# Substitutions in a minibinder against ZapA

The target is the cell division protein ZapA from *Staphylococcus*.

Target sequence: MKNVRPEVVTKGKVLVEMAHYGGRLSAYRNIVDLICEKKDEVENNSEVYVVLNSLLNQVSENYNEACELEVRANHDLNEIFEQEKNALSQADQSEDNA

Starting minibinder: MSESFEKIFELVKKALENELGDKKAKKILIEVLEAIIDLLKAKAKDYPDEENIEAVKIAEEILKFVKKN

This is the structural model for those sequences.
Amino acid sequence: MKNVRPEVVTKGKVLVEMAHYGGRLSAYRNIVDLICEKKDEVENNSEVYVVLNSLLNQVSENYNEACELEVRANHDLNEIFEQEKNALSQADQSEDNA
Amino acid sequence: MSESFEKIFELVKKALENELGDKKAKKILIEVLEAIIDLLKAKAKDYPDEENIEAVKIAEEILKFVKKN
């Protein structure tokens, strides 16, 4: 962890994490579509329809959680870029003092 | 979250008991559960929290029940 160049590892790691979150969000949407499709294949008053609605609610809760994780990942990325920008500005100021 | 899947388990037990022999309903439940289990396993692999692991276990128990009945 501490023996790695933070800027290079951080950018690559964040890109891999964003691809994971994007892939996961797509998987949730595919499952939502599947459940909705199957709900159309059963009678609305059936016990299976009730089960499918309960499963849909669970997938939707997981989807909302994944969205929150994506928002946090974007926030962390922006903080890293701001820290990098501030470090470059401090280096410029140090050169002027020399 | 694991408690919600236990509630779903009770709903599945009720559905299969009341619609015994409904091959279409059984097939639908298996297809949906398998997709959800794949998702839950991927989540538990990335985030091995106790809650995520338990959700996988309960969802797999529900699938076994549906396949037996």
């Amino acid at each position: 962890m501490k023996n790695v160049r933070p800027e290079v590892v951080t950018k690559g790691k964040v890109l891999v994490e964003m691809a994971h979150y994007g892939g996961r969000l797509s998987a949730y949407r595919n499952i939502v579509d599947l459940i909705c499709e199957k709900k159309d294949e059963v009678e609305n008053n059936s016990e299976v329809y009730v089960v499918l609605n309960s499963l849909l609610n669970q997938v939707s809760e997981n989807y909302n959680e994944a969205c929150e994780l994506e928002v946090r990942a974007n926030h962390d990325l922006n903080e890293i870029f701001e820290q990098e920008k501030n470090a470059l500005s401090q280096a410029d100021q140090s050169e002027d003092n020399a | 979250m694991s408690e919600s899947f236990e509630k779903i388990f009770e709903l599945v037990k009720k559905a299969l008991e009341n619609e015994l022999g409904d091959k279409k309903a059984k097939k639908i439940l298996i297809e949906v559960l398998e997709a959800i289990i794949d998702l839950l396993k991927a989540k538990a692999k990335d985030y091995p929290d106790e809650e995520n692991i338990e959700a996988v276990k309960i969802a797999e128990e529900i699938l076994k029940f549906v396949k037996k009945n």

All structures and binding changes described here are computed, not measured.

## Ile8Tyr, Asn18His and Lys43Thr

Engineered into the starting design, these substitutions are predicted to loosen binding greatly. Originally, Ile8 rests against ZapA Ser54 and Leu55, Asn18 hydrogen-bonds to ZapA Glu47, and Lys43 engages ZapA Asn62 and Glu65. The variant cannot be placed reliably, so crowding by tyrosine and the loss of polar bonds are only possible explanations.

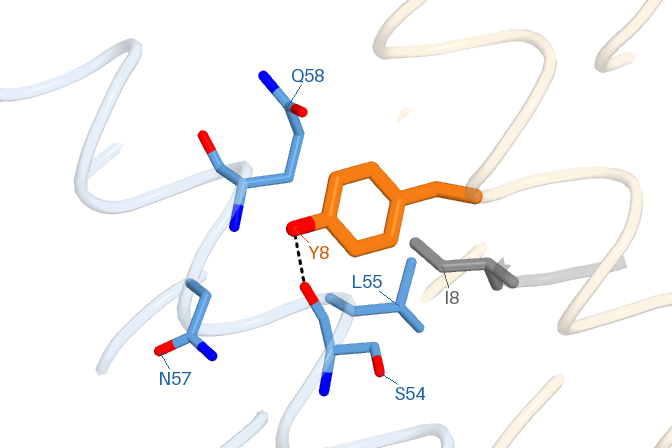
Ile8Tyr near ZapA Ser54 and Leu55, with the old side chain gray, the new one orange and target residues blue. Only one of the repeated predictions is pictured each time, with dashes for its possible hydrogen bonds; only those that persist from model to model count as bonds in the text.

## Ile8Thr, Val32Ala and Ala35Gln

If the binder takes on these substitutions, its modelled engagement is severely impaired. Val32, in the second helix, normally nestles among ZapA Leu34, Ile35, Lys38 and Leu52. No dependable complex emerges, but shrinking positions 8 and 32 plausibly removes hydrophobic packing, while Gln35 would bring a polar group near ZapA Ile31.

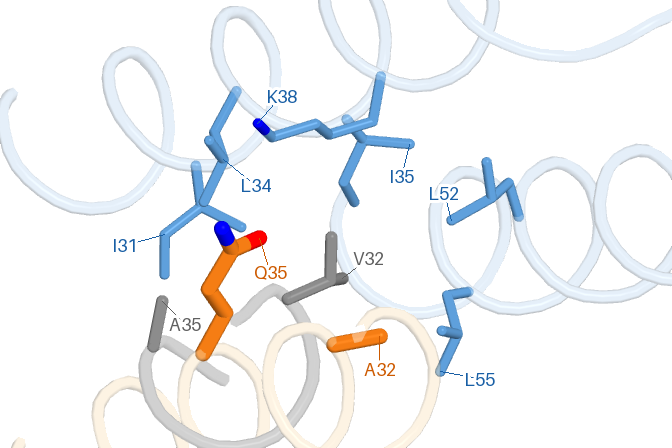
Val32Ala and Ala35Gln overlaid on the earlier complex, near ZapA Ile31, Leu34 and Ile35.

## Met1Ser

Once Met1Ser is in the sequence, predicted affinity is higher, and this variant becomes the best design so far. The terminal methionine only grazes ZapA Gln58 and Asn62, whereas serine forms a backbone hydrogen bond to Gln58. Binder Asp46 also gains a hydrogen bond to ZapA His20, so the benefit may be partly indirect.

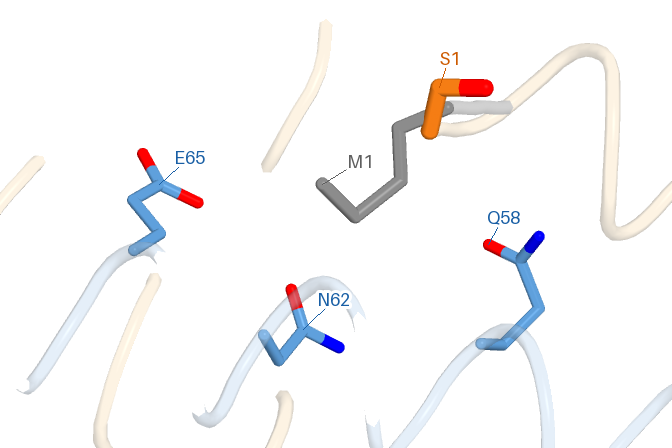
Met1Ser beside ZapA Gln58, Asn62 and Glu65.

## Tyr47Glu

Computation places Tyr47Glu far below the best design so far. Tyr47, in the loop after the second helix, hydrogen-bonds to ZapA Tyr21. The variant's placement is uncertain, although a second carboxylate next to binder Asp46 may be unfavorable.

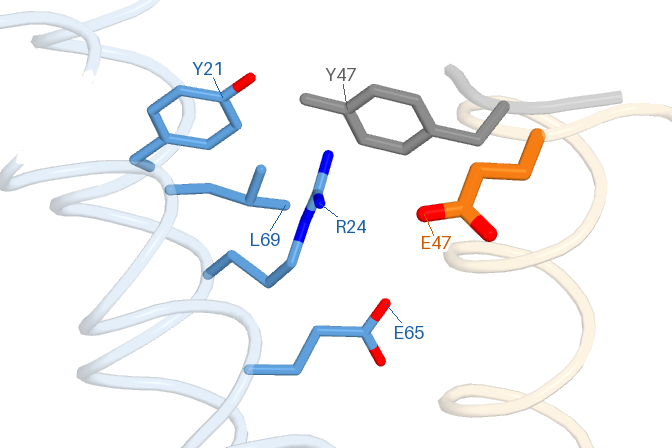
Tyr47Glu overlaid on the earlier complex, near ZapA Tyr21, Arg24 and Glu65.

## Asn18Ala

Introduced into the best design so far, Asn18Ala is predicted to roughly preserve binding, and is not kept. In this background Asn18, on the first helix, only brushes ZapA Glu47, and alanine can rest against the same residue. The amide therefore seems dispensable.

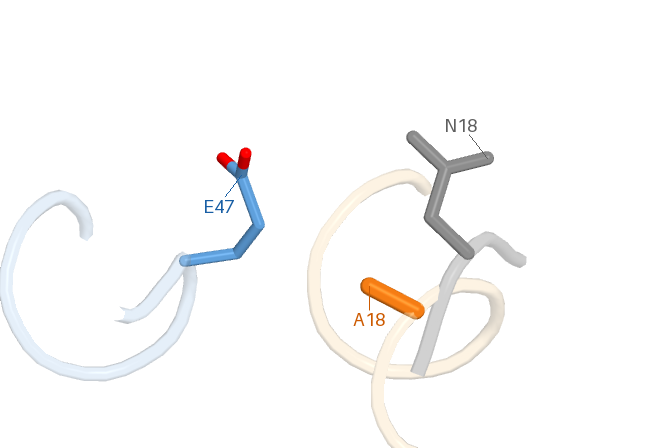
Asn18Ala beside ZapA Glu47.

## Ser4Lys, Ala42Ser and Tyr47Glu

If the binder adopts these substitutions, engagement is expected to suffer greatly. Lys4 trades a hydrogen bond to ZapA Gln58 for a salt bridge with ZapA Glu61, while position 42 makes no lasting contact either way. Binder Glu47 pairs with ZapA Arg24, but loses the bond to Tyr21 and approaches the like-charged Glu65 on the target. The new salt bridges apparently fail to offset these costs.

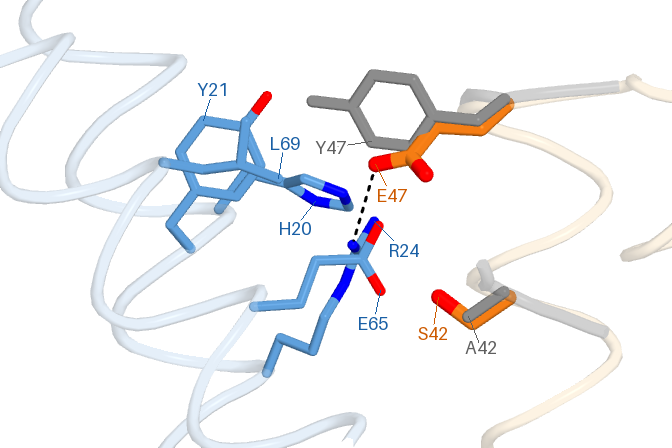
Tyr47Glu and Ala42Ser with ZapA Tyr21, Arg24 and Glu65.

## Leu39Val, Asp46Phe and Tyr47Glu

Once these substitutions are present, computed affinity is much higher, and all three are carried forward. Val39 keeps leucine's contacts with ZapA Tyr28 and Ile31. At the end of the second helix, position 46 gives up polar bonds to ZapA His20 and Arg24 and lays a ring across ZapA Val16, Glu17, His20 and Tyr21. Binder Glu47 now both hydrogen-bonds to that tyrosine and pairs with the arginine.

Phenylalanine plausibly buries more surface while freeing the arginine for its neighbor, although this variant alone cannot apportion the credit.

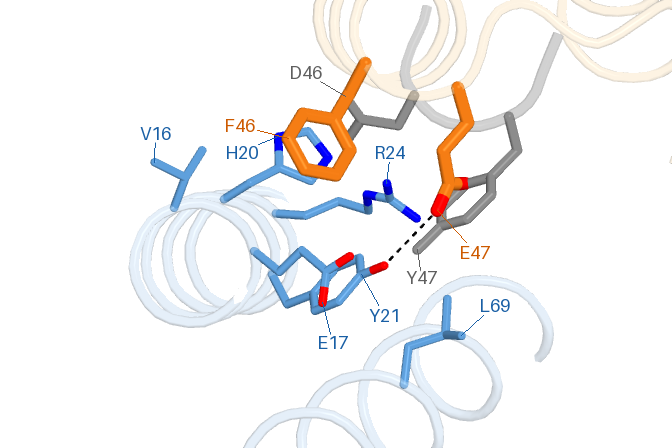
Asp46Phe and Tyr47Glu with ZapA Val16, Glu17, His20, Tyr21 and Arg24.

## Glu19Asn, Leu40Ser and Phe46Arg

Modelling ranks this combination below the best design so far. Asn19 loses a hydrogen bond to the backbone of ZapA Glu47, and Ser40 loses a marginal contact with ZapA Asn62. Arg46 engages only His20 of the target patch that phenylalanine covers, and binder Glu47 releases ZapA Tyr21. Any of these losses may contribute.

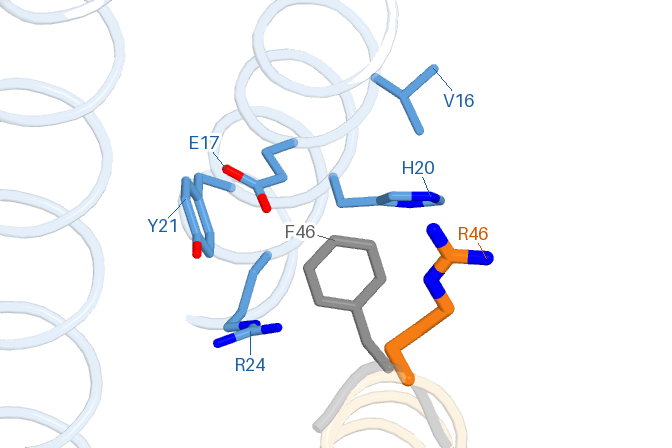
Phe46Arg near ZapA His20, Tyr21 and Arg24.

## Val32Phe

Built into the best design so far, Val32Phe sharply weakens predicted binding. Valine sits against ZapA Leu34 and Ile35, and the variant has no trustworthy bound arrangement. The site is hydrophobic but probably too tight for an aromatic ring.

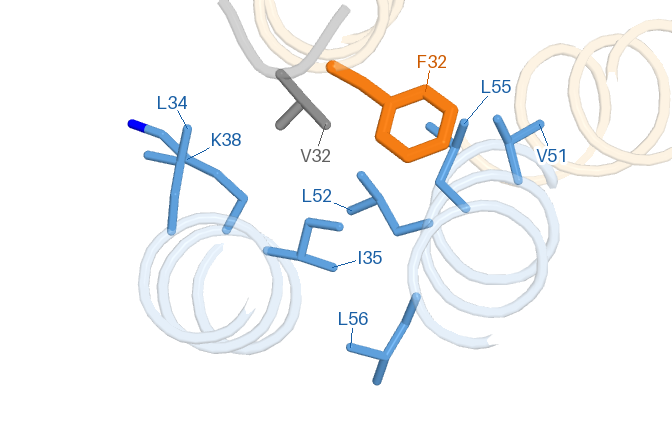
Val32Phe overlaid on the earlier complex, among ZapA Leu34, Ile35 and Leu52.

## Leu33Arg

If the binder acquires Leu33Arg, its computed engagement is badly impaired. Leu33, in the second helix, only skims ZapA Leu55, and the variant's position is unresolved, so contacts explain little. Losing leucine's shape may disturb the binder's own core or the nonpolar interface nearby.

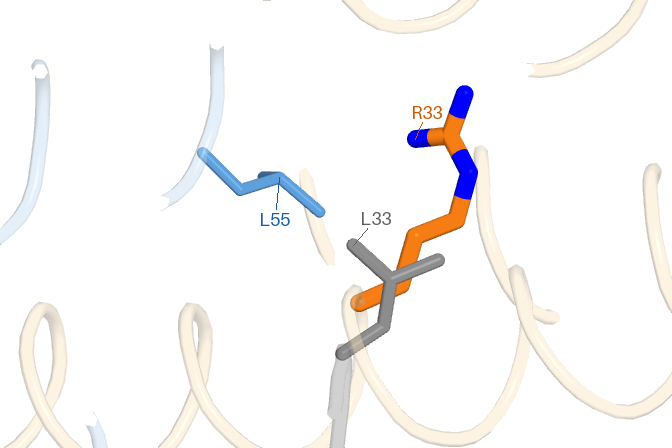
Leu33Arg overlaid on the earlier complex, beside ZapA Leu55.

## Phe5Thr, Val32Phe and Phe46His

With these substitutions in the sequence, expected affinity is far lower. They replace Phe5, which lies against ZapA Gln58, and the broadly packed Phe46, and no reliable complex results. Val32Phe is very damaging alone, so the effects of the other two cannot be judged.

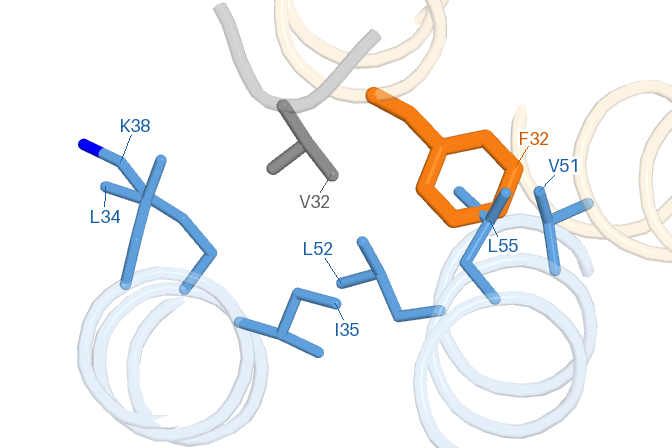
Val32Phe overlaid on the earlier complex, near ZapA Leu34, Ile35 and Lys38.

## Leu11Trp, Leu29Ile and Ile36Tyr

The prediction for this set falls far below the best design so far. Position 11 shifts from ZapA Val50 to Val51, which position 29 no longer holds. Tyr36 gains a hydrogen bond to ZapA Asn62 but loses contact with ZapA Leu55. The first helix also loses bonds to ZapA Gln58 and Glu47, suggesting that the larger rings displace it.

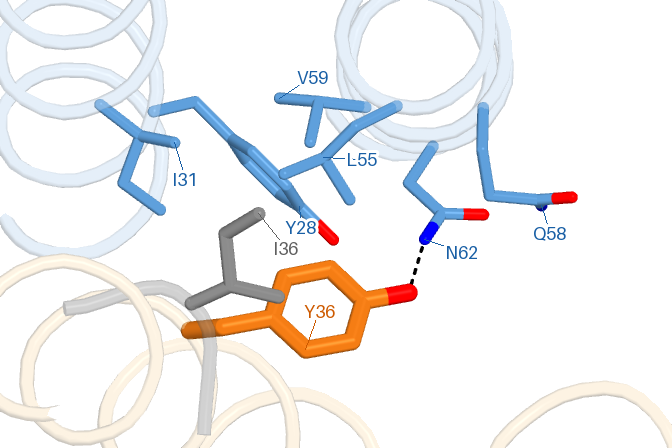
Ile36Tyr among ZapA Ile31, Leu55, Val59 and Asn62.

## Phe46Asp

Engineered into the best design so far, Phe46Asp is predicted to loosen binding greatly. The reversion removes the ring covering ZapA Val16, Glu17, His20 and Tyr21, and leaves no well-defined complex. As a single substitution, it shows that the design with Val39 and Glu47 depends on Phe46 for its modelled advantage.

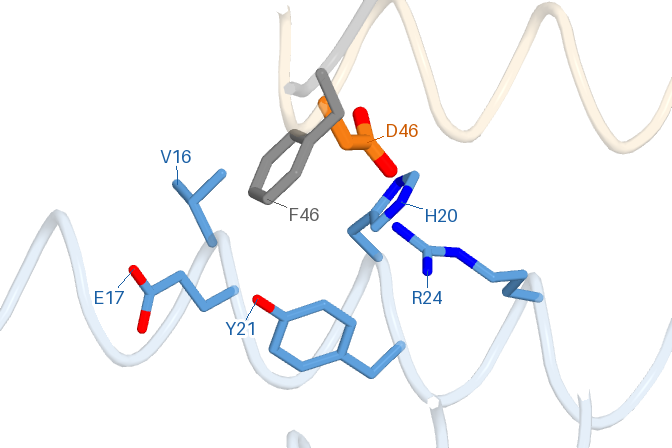
Phe46Asp overlaid on the earlier complex, near ZapA Glu17, His20 and Tyr21.

## Ser4Lys, Gly21Asn and Phe46Gln

If the binder takes on this set, engagement is predicted to weaken. Lys4 again pairs with ZapA Glu61, and binder loop position 21 remains without a stable contact. Gln46 hydrogen-bonds to ZapA His20 and Arg24, but binder Glu47 loses its bond to ZapA Tyr21. Polar bonds seem a poor exchange for the ring's wider packing.

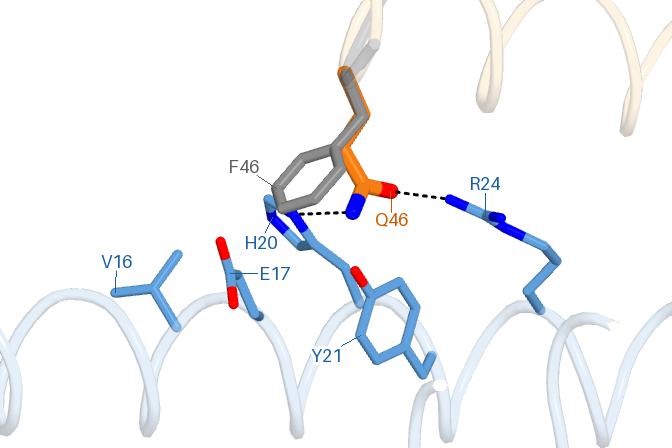
Phe46Gln near ZapA His20, Tyr21 and Arg24.

## Lys14Asn, Val32Trp and Ile36Ala

Once these substitutions are made, modelled affinity is far lower. Beforehand, Lys14 leans on ZapA Glu47, Val32 on ZapA Leu34 and Ile35, and Ile36 on ZapA Ile31, Leu55 and Val59. The new contacts cannot be established, but tryptophan probably overfills its site while alanine leaves a gap one helical turn away.

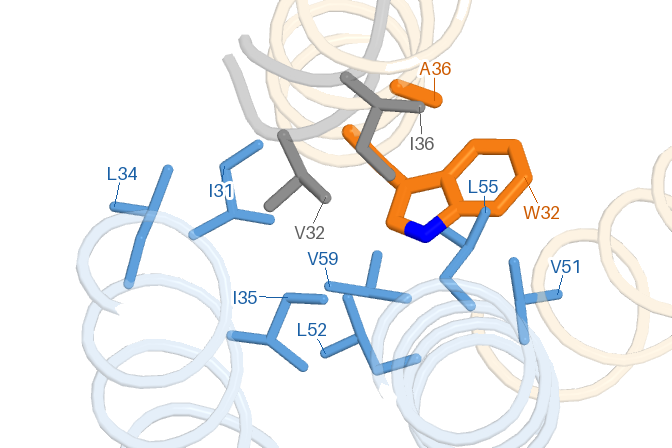
Val32Trp and Ile36Ala overlaid on the earlier complex, near ZapA Ile31, Leu34, Ile35 and Leu55.

## Glu19Leu, Lys24Asn and Phe46Tyr

Computation places this combination below the best design so far. Leu19 reaches ZapA Val48, but binder positions 19 and 24 lose their hydrogen bonds to the target backbone at Glu47 and Glu41. Tyr46 retains only ZapA His20 and Tyr21 as partners. The effect of its hydroxyl cannot be separated from those lost bonds.

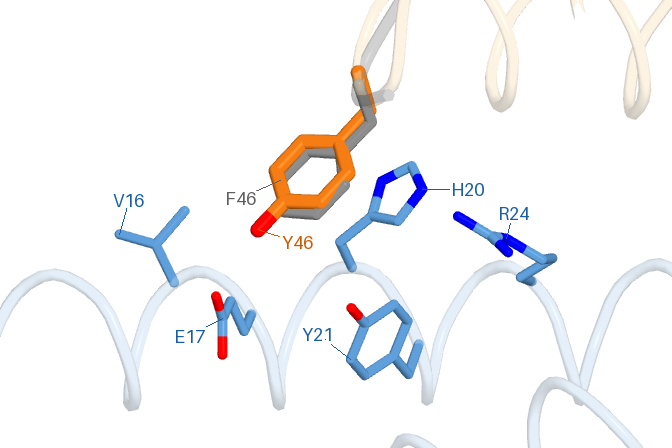
Phe46Tyr near ZapA Val16, Glu17, His20 and Tyr21.

## Phe46Glu

Introduced into the best design so far, Phe46Glu greatly weakens predicted binding. The variant cannot be positioned with confidence. Like aspartate, glutamate removes the ring and may be repelled by ZapA Glu17 or by the binder's own Glu47.

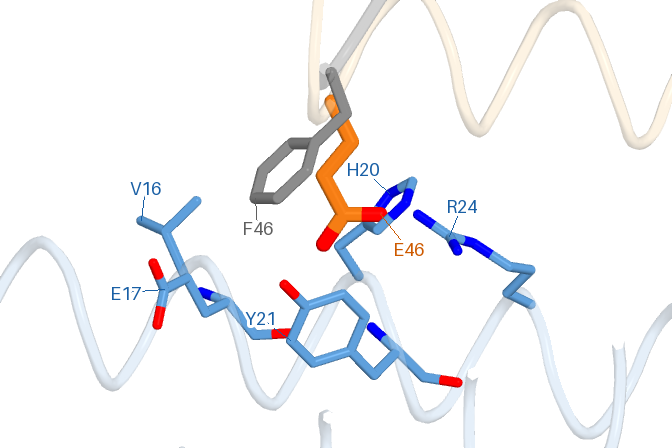
Phe46Glu overlaid on the earlier complex, near ZapA Glu17, His20 and Tyr21.

## Leu33Met

If the binder takes on Leu33Met, its engagement is expected to fall steeply. Leucine's light contact with ZapA Leu55 disappears, binder Ser4 loses its hydrogen bond to ZapA Gln58, and binder Phe46 leaves ZapA Val16. These distant losses suggest that leucine helps hold the binder's helices in place, a role for which hydrophobicity alone seems insufficient.

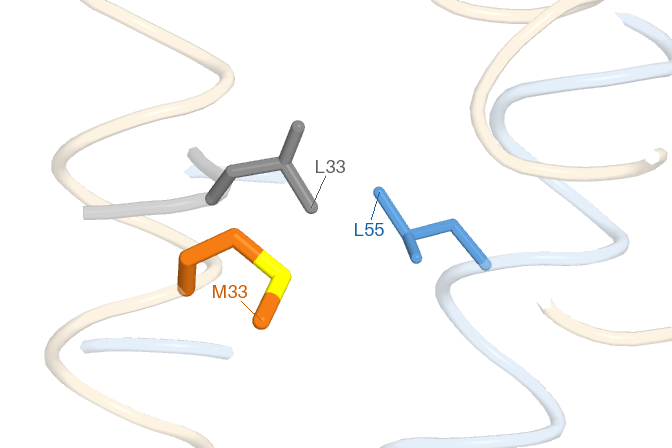
Leu33Met beside ZapA Leu55.

## Met1Ser, Leu39Val, Asp46Phe and Tyr47Glu together

The best design overall carries these four substitutions. Its interface is confidently modelled, and its predicted binding is far stronger than that of the starting design.

Final minibinder: SSESFEKIFELVKKALENELGDKKAKKILIEVLEAIIDVLKAKAKFEPDEENIEAVKIAEEILKFVKKN

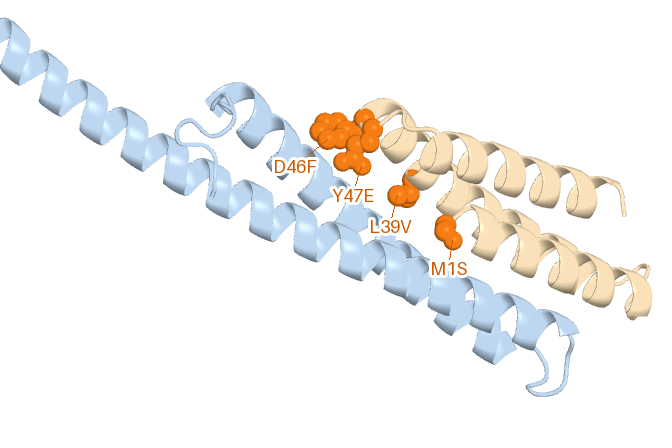
The final complex, with ZapA pale blue, the binder pale orange and the side chains introduced by Met1Ser, Leu39Val, Asp46Phe and Tyr47Glu as orange spheres.

The predictions favor a binder that meets ZapA's hydrophobic face with closely fitting aliphatic side chains. Binder Ile8, Leu11 and Val12 cover the target from Val50 to Leu55, while binder Val32, Ile36 and Val39 reach ZapA Tyr28, Ile31, Leu34, Ile35, Leu55 and Val59. Position 33 favors leucine despite its minimal contact. Phenylalanine at 32 is disfavored by itself, and combinations that enlarge or shrink positions 8, 32 or 36 all fare poorly.

At binder position 46, the predictions favor phenylalanine spread over ZapA Val16, Glu17, His20 and Tyr21, and strongly disfavor acidic residues. Binder Glu47 bonds to ZapA Tyr21 and Arg24 in that setting, but is best avoided beside another acid. Around the edges, the favored design has serine at position 1 and keeps polar bonds from binder Ser4, Glu19, Lys24, Glu31 and Lys43, although none of those five is tested alone. New polar bonds do not appear to repay a loss of close packing.